Side-chain replacements in a minibinder against a Chloroflexota hydrogenase

A tryptophan on a β-strand marks this site on a hydrogenase from Chloroflexota. The site also takes in a strand bearing a phenylalanine and a helix rich in arginine and leucine. The binder was an 88-residue miniprotein. All structures and binding outcomes here were computed, and none was measured.

Target sequence: MSKEVATDFLIIGYGNPLRHDDGAGPRVAEIVASWRLPNVRAISAHQLTPELTDALASAEVVIFVDARRTDPHAQPPADVTFTAIGAAEDRAGAADTHTSDPRRLLALTQRLYGRCPQAWLVSVPGVDFDFGESLSERARQGVEVALRRIRLLFTSR

Starting binder: MEVEIKFPKGTTLEEIIEKLREKAREYLGEDIEIEKEPDTSHLEKLKEPVIVKGSPSRDPNSLVFMVYDPEGKTILATFEAKKKKKSQ

Structure prediction before any mutation:
């Protein structure tokens, strides 16, 4: 059965907030939720799971937000990446079938519901993934950039 | 209002900002401030063309400019043009 679209924008921030910068995605989702925008839904998760396909099928646009490990001494410093993605098409990495990959979750959504949203992946640079709850300064700055780009995307339609 | 501006390889950040200010004046009038991200070093002199799409925001005194790579797949940066407040 096809799923009716009920949400303009869905934010899924994922990662482990007990591992410092790996909490950047959930932090972005929490802040977006605090904006209380009527056509926006935000979800924080430790990892991507098949239960999310219902929310994905209901959305016109999804923005996945995670963190990635980067070199704290890189020059130029690593930037937030903000890239359109689609449902997975198998490449050399076909053996990696984890649902923690947003492209594979989109493919699952397409299979289960006959549609999937337009999708973005936002990747916040992180430099500290040890046990702990606070974001490093680098990740905090990346969260600010991600939130700015997300908010402006909402308003540019 | 929607605006699309293409900037070729070699365009400088200063040239981009001045063009955006021109476009913002058309819709917001004089006294425009261009607000950019904390780090726009990747735009100081373009190594590849970009496409900038401008649109209204919820604030009637501002415009949003989204910078895309040539394929429209990557958002490279944002600018916001705001009308300055005279009495603050």

At the start, binder E35 and E37 formed salt bridges with target R148 and R149. Binder V64, M66 and T78 covered target L152, while binder I75 lay against target F82 and W120. Each trial modified the best design so far, called the parent. Replacements always refer to the binder.

Trial 1 was E35R+S55A+L76I, and predicted affinity fell sharply. No reliable binding mode emerged. Binder E35 had paired with target R148, so an arginine there plausibly met repulsion. However, S55 had contacted target S156 and L76 had made a backbone hydrogen bond to target R149, so the blame could not be assigned.

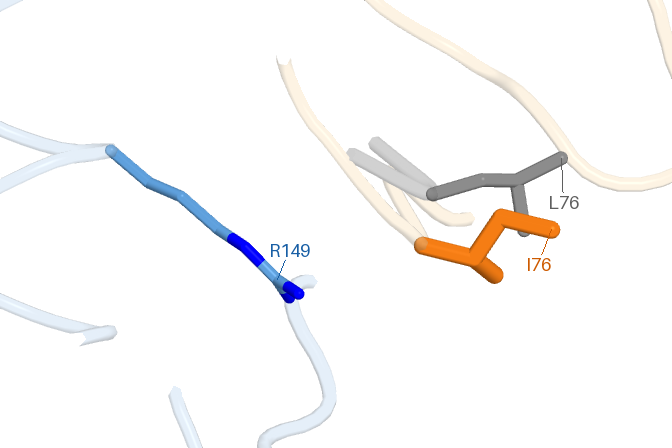
L76I beside target R149, with the old side chain in gray, the new one in orange and target residues in blue. Each close-up shows one of several predicted models, with close polar atoms joined by dashes; the text goes by what most predictions agree on, which may be fewer bonds.

With V64I+Y68F in trial 2, predicted affinity rose, and this became the parent. Strand residue V64 had contacted only target L152, whereas the longer isoleucine also reached T155 and S156. F68 only grazed target W120, much as the tyrosine had. Wider coverage at 64 may have helped, though neither replacement was tested alone.

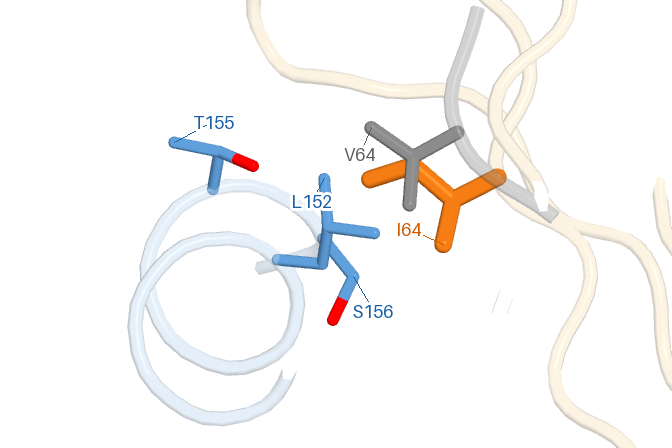
V64I with target L152, T155 and S156.

Trial 3, D39N+K73N+T74N, ranked better and was carried forward. These loop replacements preserved the backbone hydrogen bond from 73 to target A84 and the hydrogen bond from 74 to target T83. N39 came to brush target P77 and A78, while binder M66 lost target L152. The contacts offered no clear explanation for the gain.

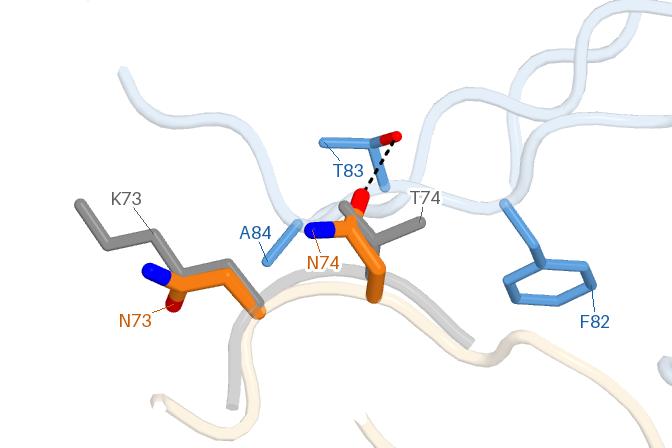
K73N+T74N with target F82, T83 and A84.

In trial 4, P38M lowered predicted affinity greatly. The loop proline had rested on target V145, but methionine contacted Q141 instead, and binder E37 lost its packing against target R148. The long, flexible side chain apparently settled in a way that loosened the loop from the helix.

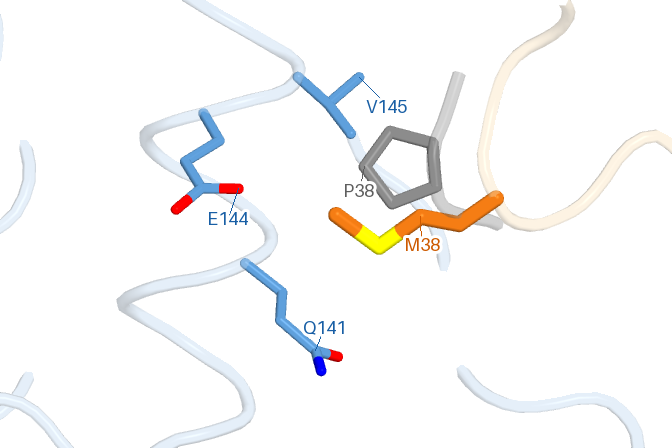
P38M with target Q141, E144 and V145.

A77V+E80R, in trial 5, ranked far worse. The variant could not be placed with confidence. Strand residue A77 had only skimmed target R149, while E80 had formed a salt bridge with target R151. Reversing that charge beside an arginine-rich helix was a likely cause, although the bulkier valine may have contributed.

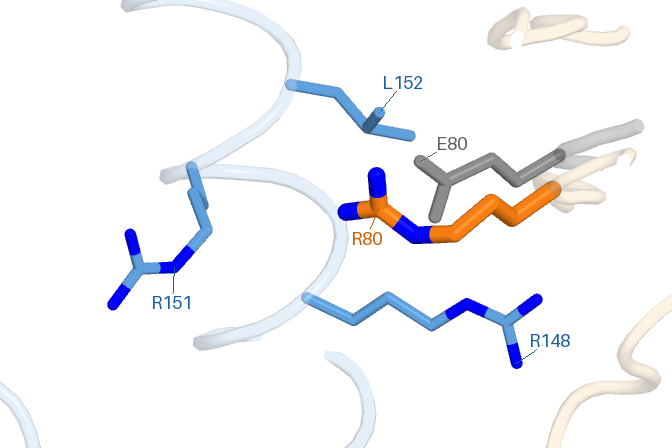
E80R with target R148, R151 and L152.

Trial 6 introduced M66F, and predicted affinity increased, giving a new parent. Methionine on this strand had been contacting target L153, and phenylalanine spanned L152, L153 and S156. Binder R58 also gained contact with target T155. A broad, rigid ring seemed to cover the exposed leucines better than a thin chain.

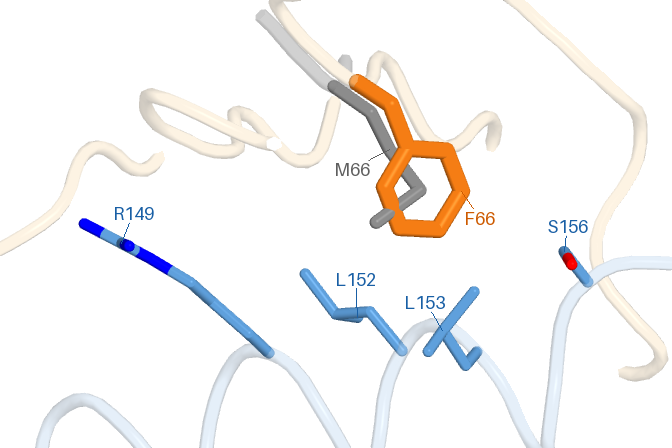
M66F with target R149, L152, L153 and S156.

Predicted affinity was far lower for I75W+E80W in trial 7. No dependable complex was obtained. Binder I75 had fitted against target F82 and W120, with backbone hydrogen bonds to F82 and R149, while E80 now had only marginal contacts. Tryptophan may have been too large at 75, but the second replacement left that uncertain.

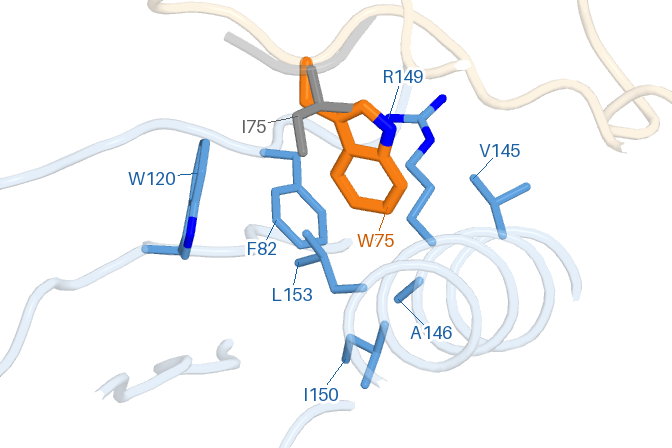
I75W laid onto the parent's pose, among target residues including F82, W120, R149 and L153.

Trial 8 made I75A alone, and predicted affinity decreased steeply. Alanine retained the contact and backbone bond with target F82 but lost W120 and the bond to R149. Farther away, binder P56, R58 and F66 lost contacts with target R157, T155 and S156, respectively, despite new packing by E37 and E80. This suggested that isoleucine filled a hydrophobic space and helped seat the whole binder.

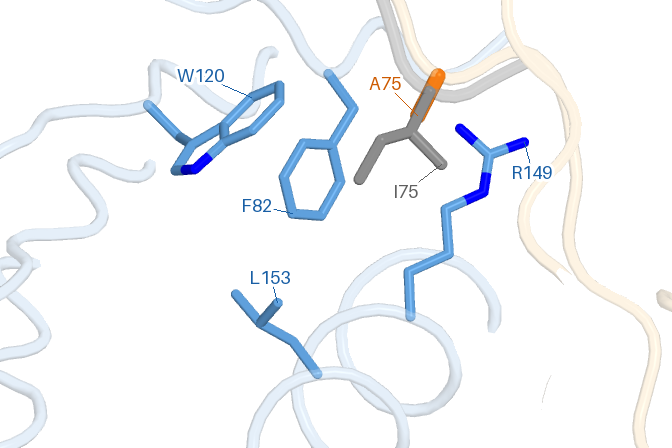
I75A with target F82, W120, R149 and L153.

K36L+I64V+T78I ranked worse in trial 9. Position 36 stayed peripheral, and valine at 64 gave up target L152 and T155. On its strand, I78 still lay against target R149 and L152 and bonded to R148 through backbone, though it lacked threonine's hydroxyl. Binder E37 and S55 gained contacts, but F66 lost target L152 and both P56 and I75 lost a hydrogen bond. Thinner coverage of L152 was one possible cause.

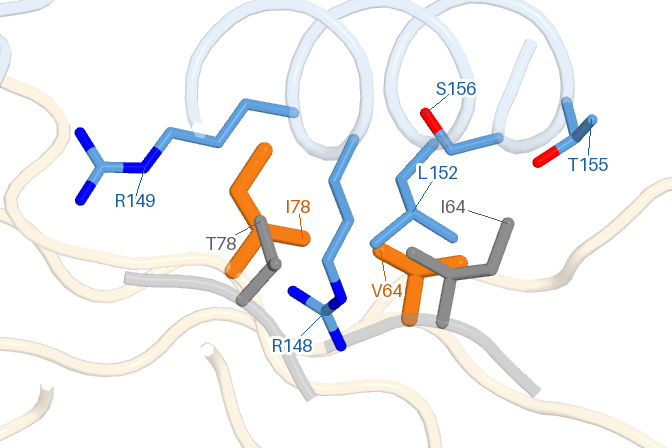
T78I+I64V with target R148, R149, L152, T155 and S156.

Trial 10, K36R, left predicted affinity essentially unchanged, so the parent stayed. Both side chains at this strand position hardly reached target R148. Binder E37, P38 and N74 picked up some packing, to no evident benefit.

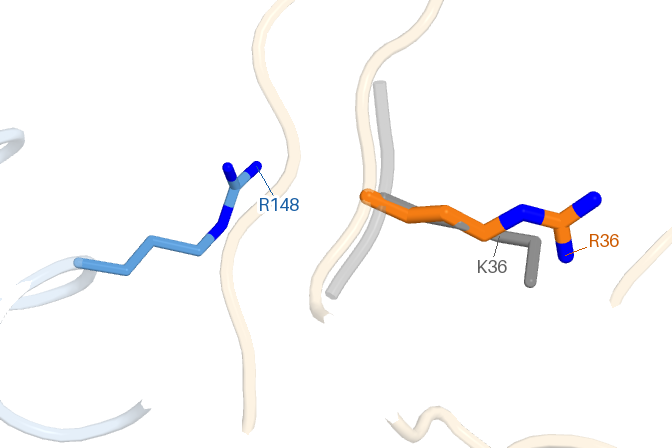
K36R beside target R148.

For E35D+E37M+F66I in trial 11, predicted affinity fell heavily. The binding mode became uncertain. The replacements shortened the acid paired with target R148, removed the acid paired with R149, and took the ring away from L152 and L153. Any of these could have mattered.

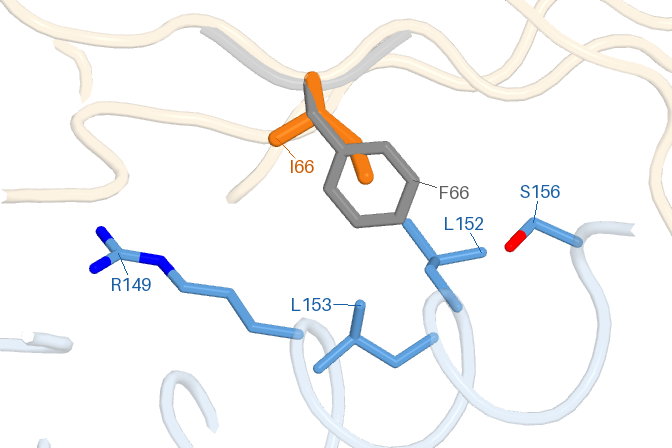
F66I laid onto the parent's pose, with target R149, L152, L153 and S156.

Trial 12 combined S55K+E80Q, and predicted affinity was lower. Lysine made fuller contact with target S156 than serine had, while glutamine, like glutamate, only grazed target R148 and L152. The contacts did not explain the decline, but both strand replacements made the binder more positive, which may have been unfavorable near the target's arginines.

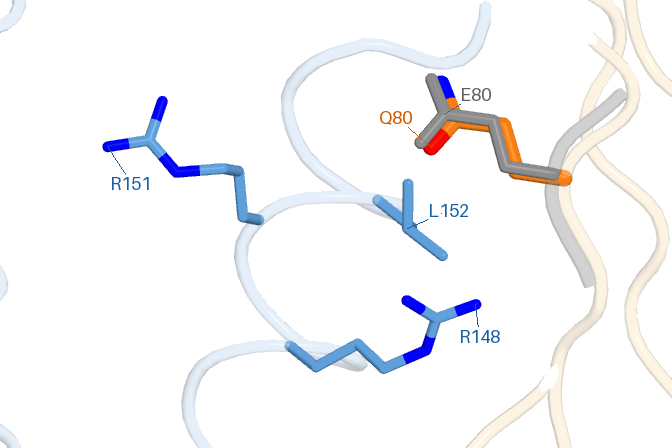
E80Q with target R148, R151 and L152.

E37D+P38L+I64V raised predicted affinity in trial 13 and became the parent. The shorter D37 kept the salt bridge to target R149. Proline at 38 had no consistent contact in the parent, whereas leucine lay across target E144, V145 and R148. V64 lost target T155 but held L152 and S156. Binder N39 gained a hydrogen bond to target D79, and E80 gained a salt bridge to R148 and contact with L152, while E35, I75 and T78 each lost a hydrogen bond. Branched leucine may have fitted the helix where methionine had not, though its contribution was not isolated.

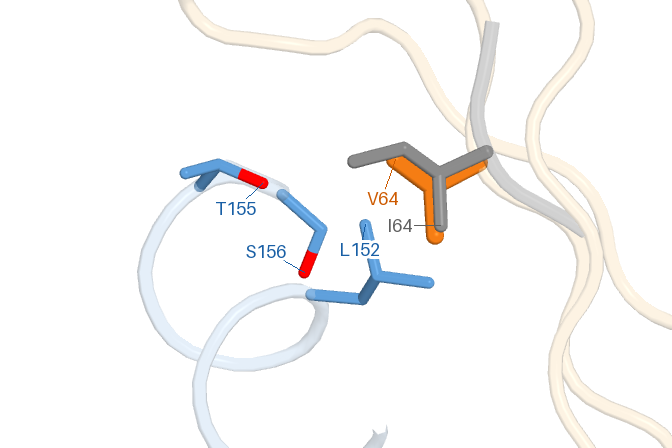
I64V with target L152, T155 and S156.

Trial 14, L38Q+S57R+N74D, ranked much worse. No convincing complex formed in the model. These loop replacements put a polar group where leucine had covered target V145, added positive charge near the target's arginine-bearing end, and charged the residue bonded to target T83. Their effects could not be separated.

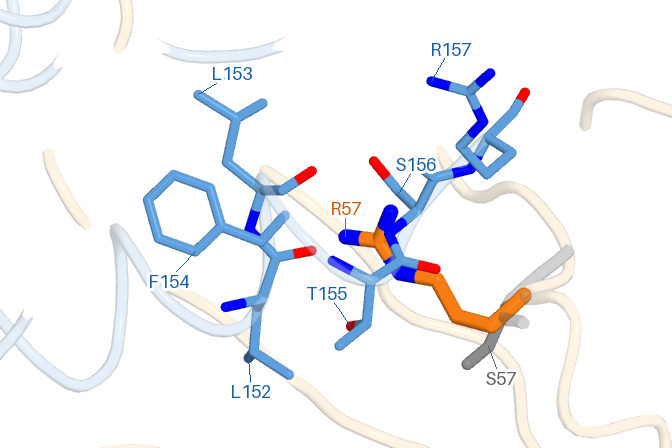
S57R laid onto the parent's pose, with target L152 through R157.

With S57H+F68N+N74M in trial 15, predicted affinity decreased greatly. The binder's placement was unreliable. S57 and F68 had been marginal at the interface, while N74 had hydrogen-bonded to target T83. Methionine lacked asparagine's polar amide, and losing the strand's aromatic F68 might have disturbed the binder's own fold.

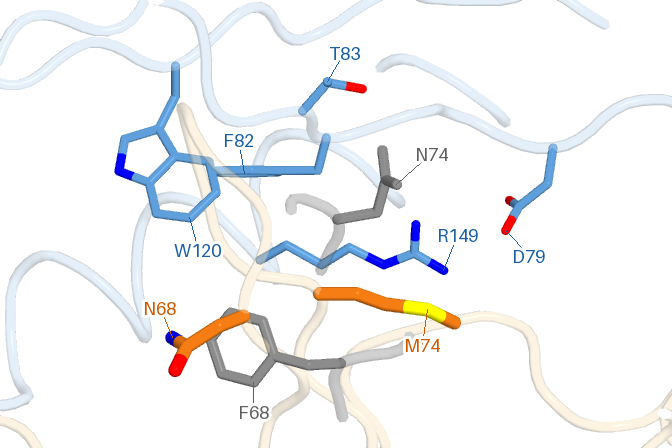
N74M+F68N laid onto the parent's pose, with target D79, F82, T83, W120 and R149.

Trial 16 was N74S+I75F+F79Y, and predicted affinity was much lower. There was no trustworthy structure to inspect. Binder F79 had only brushed target L152, so suspicion fell more on the loop. Serine might not have reached target T83, and phenylalanine might have fitted poorly against target F82 and W120.

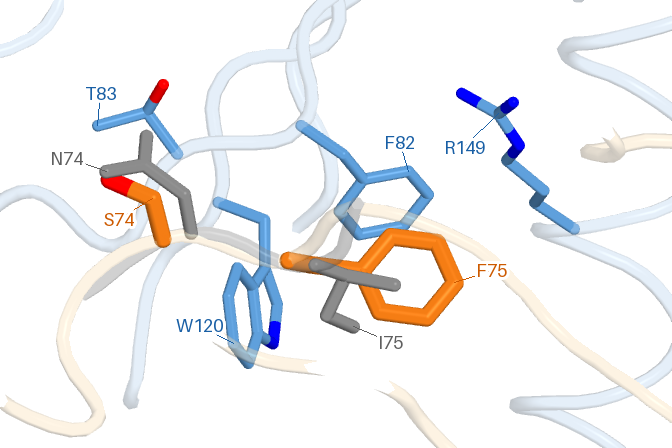
I75F+N74S laid onto the parent's pose, with target F82, T83, W120 and R149.

In trial 17, N73R+I75P+F79L ranked far worse. The model settled on no credible arrangement. Binder N73 and I75 had paired through backbone with target A84 and F82, while F79 was peripheral. Proline has no backbone NH and restricts the chain, so it plausibly disrupted that pairing, although it was not tested alone.

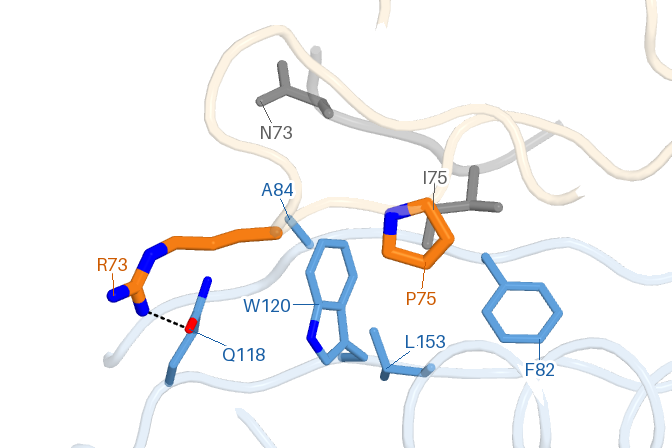
I75P+N73R with target F82, A84, Q118, W120 and L153.

The best design was the one from trial 13. It ranked far better than the start and had a confidently predicted interface. It carried E37D+P38L+D39N+M66F+Y68F+K73N+T74N, with position 64 back to valine.

Final binder: MEVEIKFPKGTTLEEIIEKLREKAREYLGEDIEIEKDLNTSHLEKLKEPVIVKGSPSRDPNSLVFFVFDPEGNNILATFEAKKKKKSQ

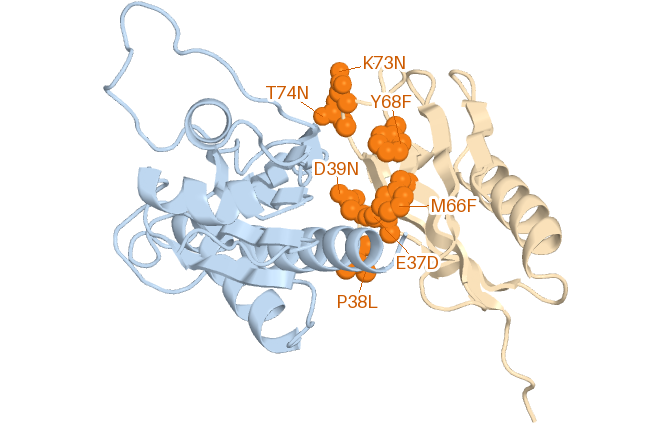
The whole final complex, with the target in pale blue, the binder in pale orange and side chains that differ from the start as orange spheres.

For this target, the predictions favored hydrophobic side chains of the right shape at a few binder positions. The clearest were isoleucine at 75 against target F82 and W120, and phenylalanine at 66 over target L152 and L153, both supported by single replacements. Valine or isoleucine at 64 and threonine at 78 completed the cover of L152. Leucine at 38 lay over target V145 in the best design.

Around these, the predictions favored acids at binder 35, 37 and 80, facing target R148 and R149. The best design also had asparagines at 39 and 74 bonded to target D79 and T83, and backbone pairing from binder 73 and 75 to target A84 and F82, and from 56 and 58 to target R157 and T155. They argued against alanine at 75 and methionine at 38. Less firmly, since the evidence came from combined replacements, they disfavored aromatics or proline at 75 and removing or reversing the charges facing the arginines.